# Binding around a tryptophan on a response regulator

A tryptophan, with its broad aromatic ring, is the most distinctive residue of this site on a response regulator from Chloroflexota. The binder is a 64-residue miniprotein.

Target sequence: MNSEAVLVEKKRLFILTKNTASPWVTAVIAAIQPLGDVTVYDEAELWPVLASNPPDLLFLDASSFAQDVVKLVERLHQQQEKMPIIVASTSPTWQHARAVLMAGASDYIRHTFDAVQIRQICGEAMEG

Starting binder: MEPREVLIEFAEFFDKNLGDDDAWDDELDEELFEEFLRRLGRRGYGPEDKARVRRFFRRIAAPR

The predicted pose of the binder on its target:
Amino acid sequence: MNSEAVLVEKKRLFILTKNTASPWVTAVIAAIQPLGDVTVYDEAELWPVLASNPPDLLFLDASSFAQDVVKLVERLHQQQEKMPIIVASTSPTWQHARAVLMAGASDYIRHTFDAVQIRQICGEAMEG
Amino acid sequence: MEPREVLIEFAEFFDKNLGDDDAWDDELDEELFEEFLRRLGRRGYGPEDKARVRRFFRRIAAPR
Repeated sequence: MNSEAVLVEKKRLFILTKNTASPWVTAVIAAIQPLGDVTVYDEAELWPVLASNPPDLLFLDASSFAQDVVKLVERLHQQQEKMPIIVASTSPTWQHARAVLMAGASDYIRHTFDAVQIRQICGEAMEG
Repeated sequence: MEPREVLIEFAEFFDKNLGDDDAWDDELDEELFEEFLRRLGRRGYGPEDKARVRRFFRRIAAPR
């Protein structure tokens, strides 16, 4: 039964990206694998799962999207108000930081390959 | 203050203070960051709020 799989003691971690094989996405998967079950989604795949079985945390790879993700963050937050959303960009700006946080993101970061830093970011977001 | 709220204030502070200025440099960013921390202290916010802003700044600012 699918419901029994969600009772594992590890966290459920989602990465939303249009660039599933990028070096950054690969680095994030490797860094957070010790924290729990990691699943990578394209947007179309995510919405049905999010409605029925939300994760403990979602990474949004903003730079993989051709369009600005502020409205996407707003929709994600509205559907799962308690789900932390970390928005990550290769080219962050303070204007975009303000916009995504206002839309409901828990954090906004530059892409990093530092596994310790990635895990710290996740821990802070999930602890509230 | 809610953790997200203090980060929004910080991002807004930077956005407003860099509006018409085309020049970016690390020294100006550091000066604005330190000024924001001083304002937080004058408003009575504690070390946890300041530490959160410092981590946020370091995660966004251009790498060194």

Verdicts on binding come from scoring predicted structures, so structures and outcomes alike are computed rather than measured. Below, residues numbered up to 64 are the binder's, and higher numbers are the target's.

The tryptophan, W94, shares a target helix with Q95, A97, R98, L101 and M102. Binder helix 1 lies along this stretch, while helix 3 reaches W94, the strand from D107 to R110, and E124. Each design modifies the running best, initially the starting binder.

## Design 1

What happens with R4→K and E12→A, both in helix 1?

Prediction: The pair is predicted to be tolerated, and the running best stays. R4 hydrogen-bonds to the backbone of L101, whereas K4 rests against L101 and bonds to the backbone of A105. A12 gives up the salt bridge to R98, which suggests that this charge pair is dispensable here.

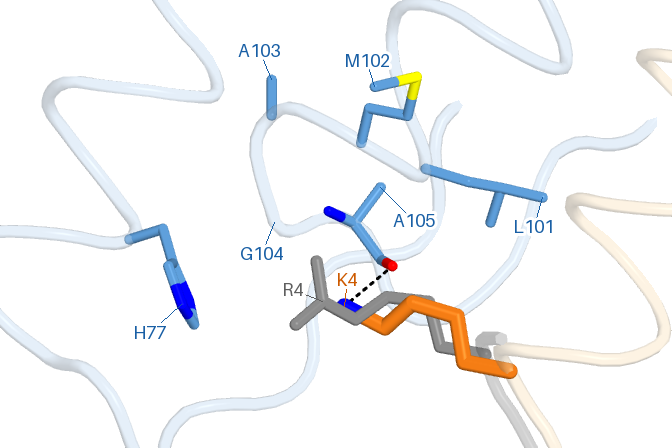
R4→K near target L101, G104 and A105, with the old side chain gray, the new one orange and target residues blue. Each close-up shows one of several predicted models, with close polar atoms joined by dashes; some don't hold up in repeat predictions, and the text doesn't count them.

## Design 2

How does the binder fare with D15→S in helix 1, R38→A in helix 2 and A61→V in the tail?

Prediction: Predicted binding is essentially unchanged, so nothing is kept. S15 retains the contact with Q95 and adds W94, while position 38 stays off the interface. V61 trades a backbone hydrogen bond to R110 for contact with W94, and W24 and P63 lose their target contacts. Gains and losses may cancel.

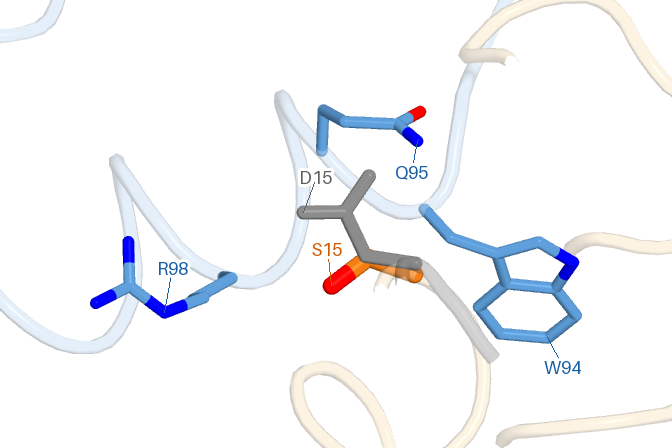
D15→S with target W94, Q95 and R98.

## Design 3

What follows from E12→K in helix 1 and P63→V in the tail?

Prediction: The design ranks worse and is dropped. Its placement is too uncertain to read new contacts. Lysine puts a positive charge where E12 paired with R98, so repulsion could explain why it fares worse than alanine did. Replacing P63, which leaned on R110, may also contribute.

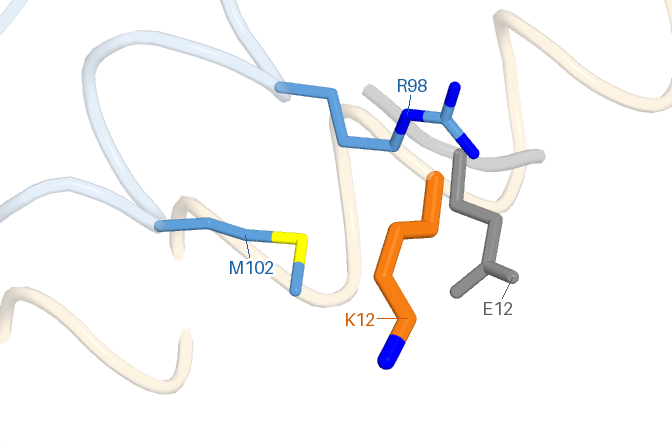
E12→K with target R98 and M102.

## Design 4

What is the effect of A11→L in helix 1 with F56→L in helix 3?

Prediction: The effect is predicted to be strongly negative, and the pair is discarded. No reliable binding arrangement emerges. A11 fits against A97 and R98, where leucine may lack room. F56 spans W94, L101 and Y108, a hydrophobic surface that leucine may cover less well. Either change could be responsible.

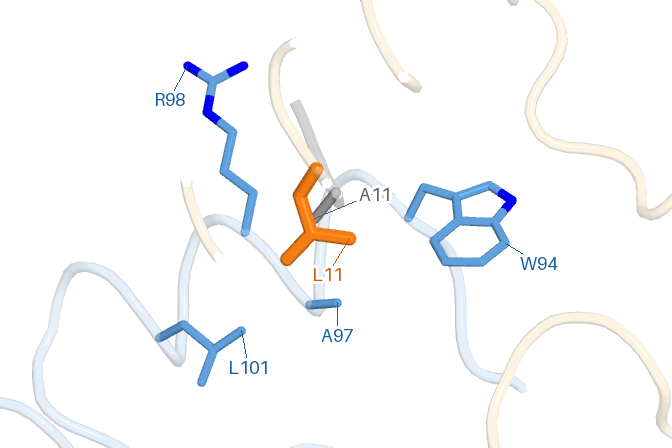
A11→L with target W94, A97, R98 and L101.

## Design 5

Where do I8→M in helix 1 and F56→I and I60→F in helix 3 leave the design?

Prediction: The modelled interface deteriorates, and the running best stands. M8 still meets L101 and M102, but I56 loses steady contact with the target. F60 reaches A97 yet loses the backbone hydrogen bond to R110. Elsewhere, R4 and L7 gain contacts while A11, E12 and R59 shed some. Moving the ring from 56 to 60 seems to shift the fit unfavorably.

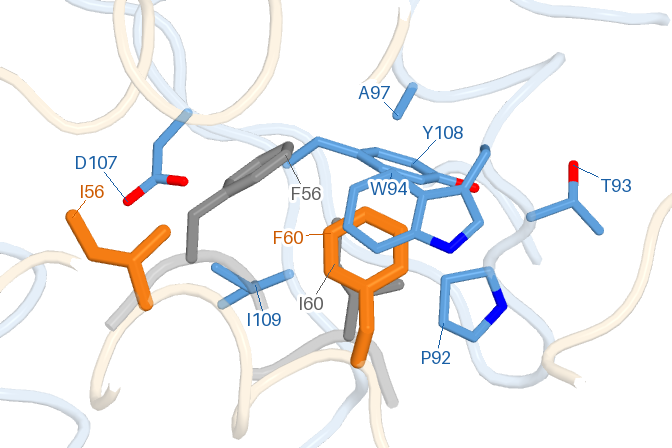
I60→F and F56→I with target P92, W94, A97 and Y108.

## Design 6

What comes of F14→M in helix 1, D20→L in the following loop and I60→V in helix 3?

Prediction: The modelled interface improves greatly, making this the running best. M14 still touches W94, and position 20 remains off the target. V60 keeps isoleucine's contacts with P92, W94 and Y108 and its backbone bond to R110. D15 now also meets W94, and R52 forms a salt bridge with E124. Slimmer side chains may seat W94 better, but the similar contacts hardly explain so large a gain, and no substitution can be singled out.

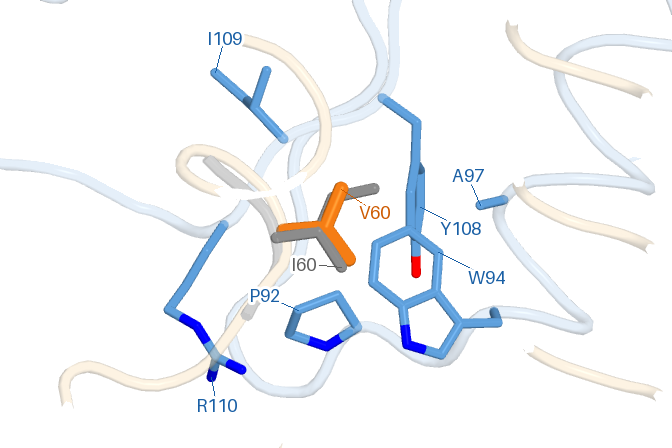
I60→V with target P92, W94, Y108 and R110.

## Design 7

How do F56→M and R59→H, both in helix 3, affect the ranking?

Prediction: This design ranks worse and is set aside. M56 keeps W94 and L101 but loses Y108. H59 preserves the contacts with I109, I121 and R110 and adds a hydrogen bond to Q117. However, this shorter, mostly neutral side chain forfeits arginine's salt bridges to D107 and E124, and the R52 bridge goes too. Lost charge pairing and reduced aromatic contact are both plausible causes.

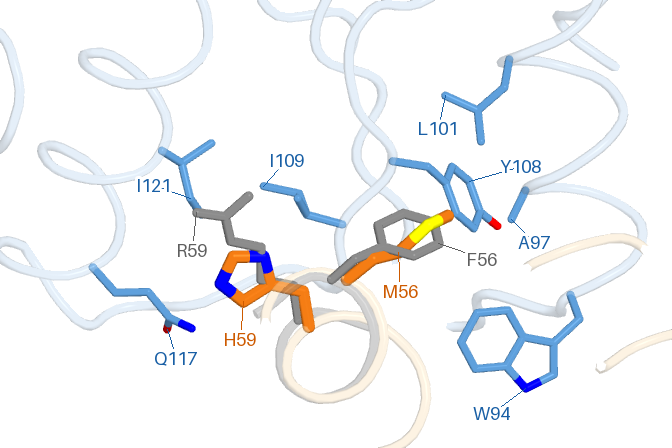
R59→H and F56→M with target W94, L101, Y108, I109, Q117 and I121.

## Design 8

What do F10→L, A11→G and M14→I do along helix 1?

Prediction: The set is predicted to be severely damaging and is not retained. The binder has no dependable placement. F10 and M14 both lay against W94, with A11 against A97 and R98. Leucine removes a ring, glycine removes a methyl group, and both glycine and branched isoleucine favor helices less than their predecessors. Any of these could loosen the fit.

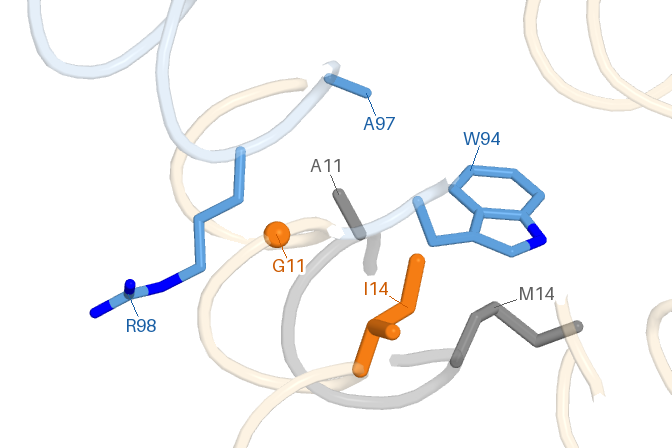
A11→G and M14→I with target W94, A97 and R98.

## Design 9

What results from F10→D and M14→L, both in helix 1?

Prediction: Predicted binding is sharply reduced, so the running best holds. The new contacts cannot be trusted. Aspartate would put a charge where phenylalanine offered W94 a nonpolar surface, a likely penalty. Leucine's part is unclear, since both it and isoleucine at 14 appear only alongside the loss of F10.

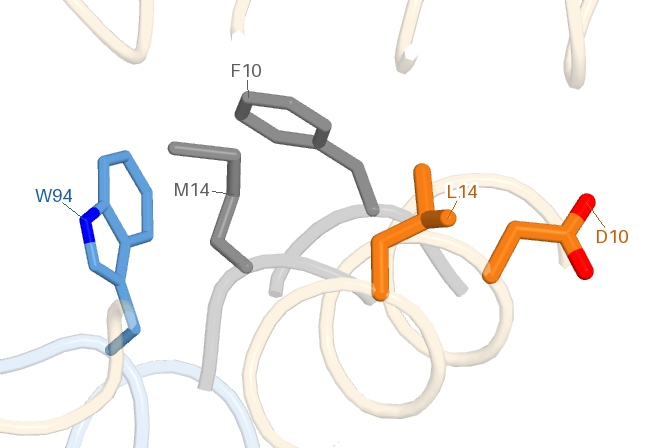
F10→D and M14→L near target W94, with the variant laid onto the earlier design's pose.

## Design 10

What happens with R4→L and D15→N in helix 1 and R52→A in helix 3?

Prediction: The design ranks far worse and is dropped, with its position on the target unresolved. Unlike arginine or lysine, leucine has no side-chain hydrogen-bond donor for the backbone around L101. N15 removes a charge beside W94 and Q95, although neutral serine was tolerated there. A52 cannot bridge to E124. The blame cannot be divided among them.

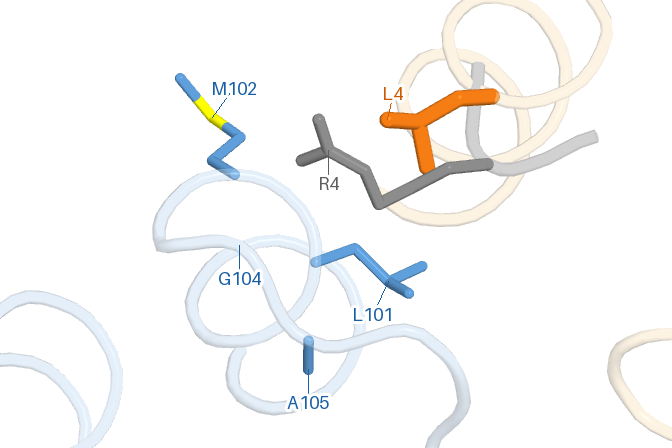
R4→L with target L101, M102, G104 and A105.

## Design 11

How does the binder respond to A23→Q and W24→E, in the loop after helix 1?

Prediction: The pair is predicted to be advantageous, and it joins the running best. Q23 only grazes W94. W24, by now just brushing P92 and T93, gives way to a glutamate with no steady target contact. Polar residues may suit this loop, but the contacts do not explain the gain. The R52 bridge to E124 disappears, so it seems inessential.

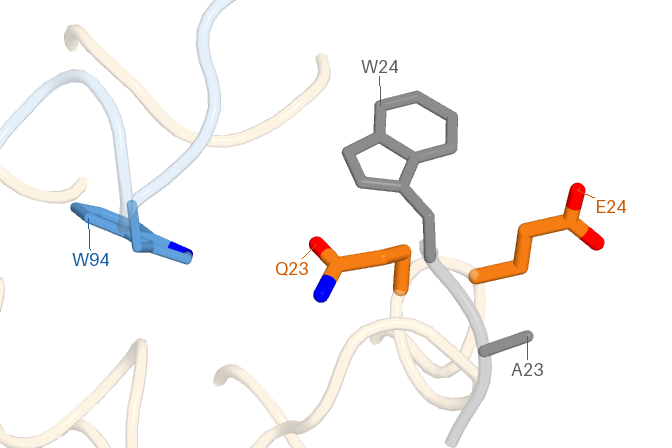
W24→E and A23→Q near target W94, with the old binder laid onto the new pose.

## Design 12

What is the outcome of A11→Y in helix 1, Q23→F in the loop and F56→K in helix 3?

Prediction: The modelled interface deteriorates severely, and nothing carries forward. No convincing complex is found. Tyrosine probably crowds the space by A97 and R98, while lysine brings charge to the hydrophobic patch of W94, L101 and Y108. Both readings fit the earlier variants at these positions. The role of F23, replacing a peripheral glutamine, is unknown.

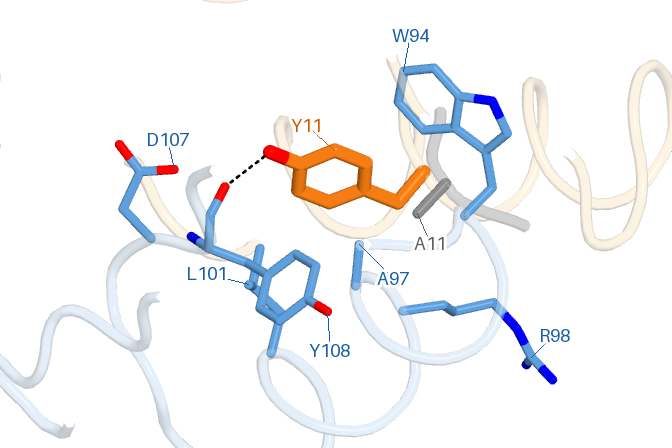
A11→Y with target W94, A97, R98 and L101.

## Design 13

What changes with I8→F in helix 1, R59→Y in helix 3 and P63→L in the tail?

Prediction: The predicted effect is negative, leaving the running best in place. F8 adds R98 to the contacts with L101 and M102. Y59, like histidine, reaches Q117 but loses the salt bridges to D107 and E124, although R55 picks up D107. L63 leaves R110, A61 loses its bond to R110, and V60 parts from P92. Weaker charge pairing and a looser tail may both matter.

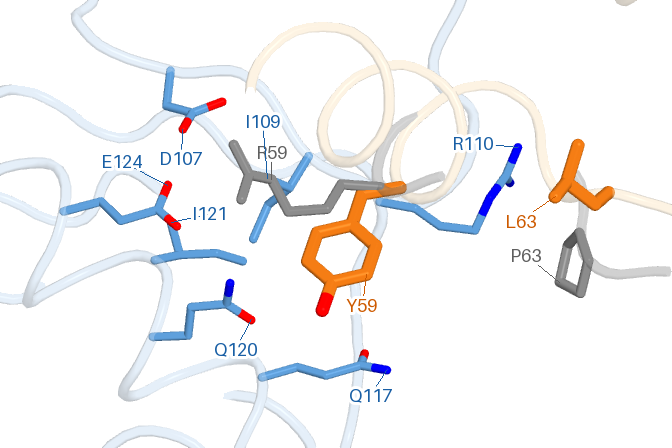
R59→Y and P63→L with target D107, I109, R110, Q117, I121 and E124.

## Design 14

How do R4→K in helix 1, K50→R in helix 3 and A62→P in the tail fare?

Prediction: The design ranks about level with the running best and is not adopted. K4 rests against L101 and hydrogen-bonds to the backbone of G104 and A105, apparently standing in for arginine. Position 50 stays off the target, and proline at 62 skims R110 as alanine did.

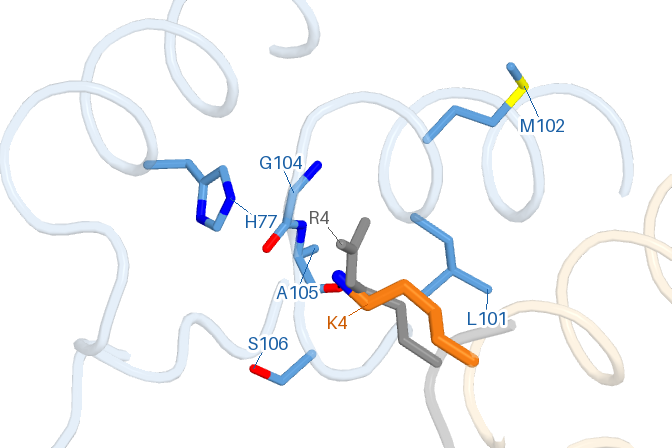
R4→K with target L101, G104, A105 and S106.

## Design 15

What follows when R4→K in helix 1 accompanies D22→E in the loop and A61→G in the tail?

Prediction: Predicted binding is practically unchanged, and the running best remains. K4 again bonds to the backbone of A105, and neither acid at 22 holds the target. G61 preserves the hydrogen bond to R110, which uses the binder's backbone and so needs no side chain.

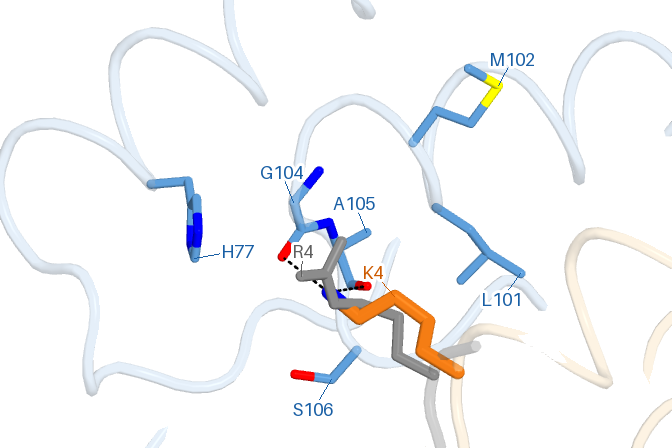
R4→K with target L101, M102, G104 and A105.

## Design 16

What do A11→E, E12→D and L18→S, all in helix 1, bring?

Prediction: This combination is predicted to be highly damaging and is discarded. Its binding geometry is uncertain. An acid near R98 might look attractive, but glutamate probably needs more room than A11's contact with A97 and R98 allows. D12 shortens the salt-bridging side chain and is less suited to a helix, while S18 replaces a leucine that only lightly touched W94.

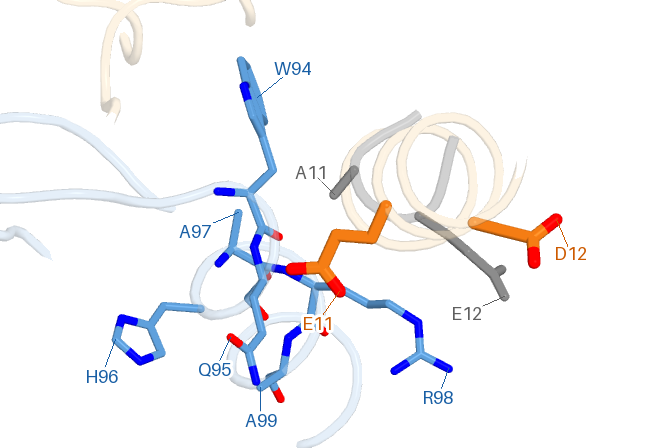
A11→E and E12→D near target W94, A97 and R98, with the variant laid onto the earlier design's pose.

## Design 17

What is the effect of D15→G in helix 1, E31→A in helix 2 and A61→G in the tail?

Prediction: Predicted binding is reduced, so the running best is kept. G15 makes a backbone hydrogen bond to Q95 but loses aspartate's packing against W94 and Q95. Position 31 stays off the interface, and G61 keeps its bond to R110. Since A61→G was tolerated before, glycine at 15 is the likeliest cause, though an indirect effect of E31→A is possible.

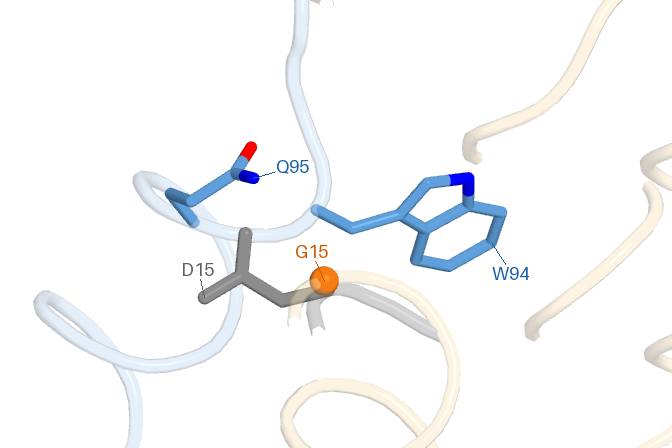
D15→G with target W94 and Q95.

## The overall best

Design 11 is the overall best, ranking far better than the start and having a confidently predicted interface. It carries F14→M, D20→L, A23→Q, W24→E and I60→V.

Final binder: MEPREVLIEFAEFMDKNLGLDDQEDDELDEELFEEFLRRLGRRGYGPEDKARVRRFFRRVAAPR

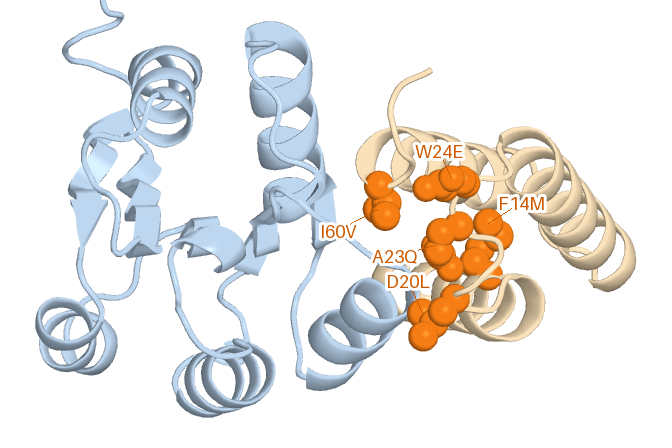
The final complex, with the target pale blue, the binder pale orange and side chains that differ from the start as orange spheres.

## What this target wants

The predictions favor a hydrophobic cradle for target W94, built from binder F10, M14, F56, F57 and V60, with I8 covering L101 and M102. They favor aromatic rings at 10 and 56 and alanine at 11, since every design replacing one of these ranks worse. Methionine at 14 and valine at 60 belong to the largest gain. Because substitutions always come in groups, these preferences remain inferences.

Around that core, the predictions favor arginine at 59 for target D107 and E124, with R55 also pairing with E124. Arginine or lysine suits position 4, and aspartate or serine suits 15. The backbone of residues 59 to 61 hydrogen-bonds to target R110, beside which P63 seems worth keeping. Polar residues appear to suit 23 and 24.

The modelled results argue against bulk or glycine at 11, charge at 10 or 56, a large ring at 60, glycine at 15, and a positive charge at 12 facing target R98.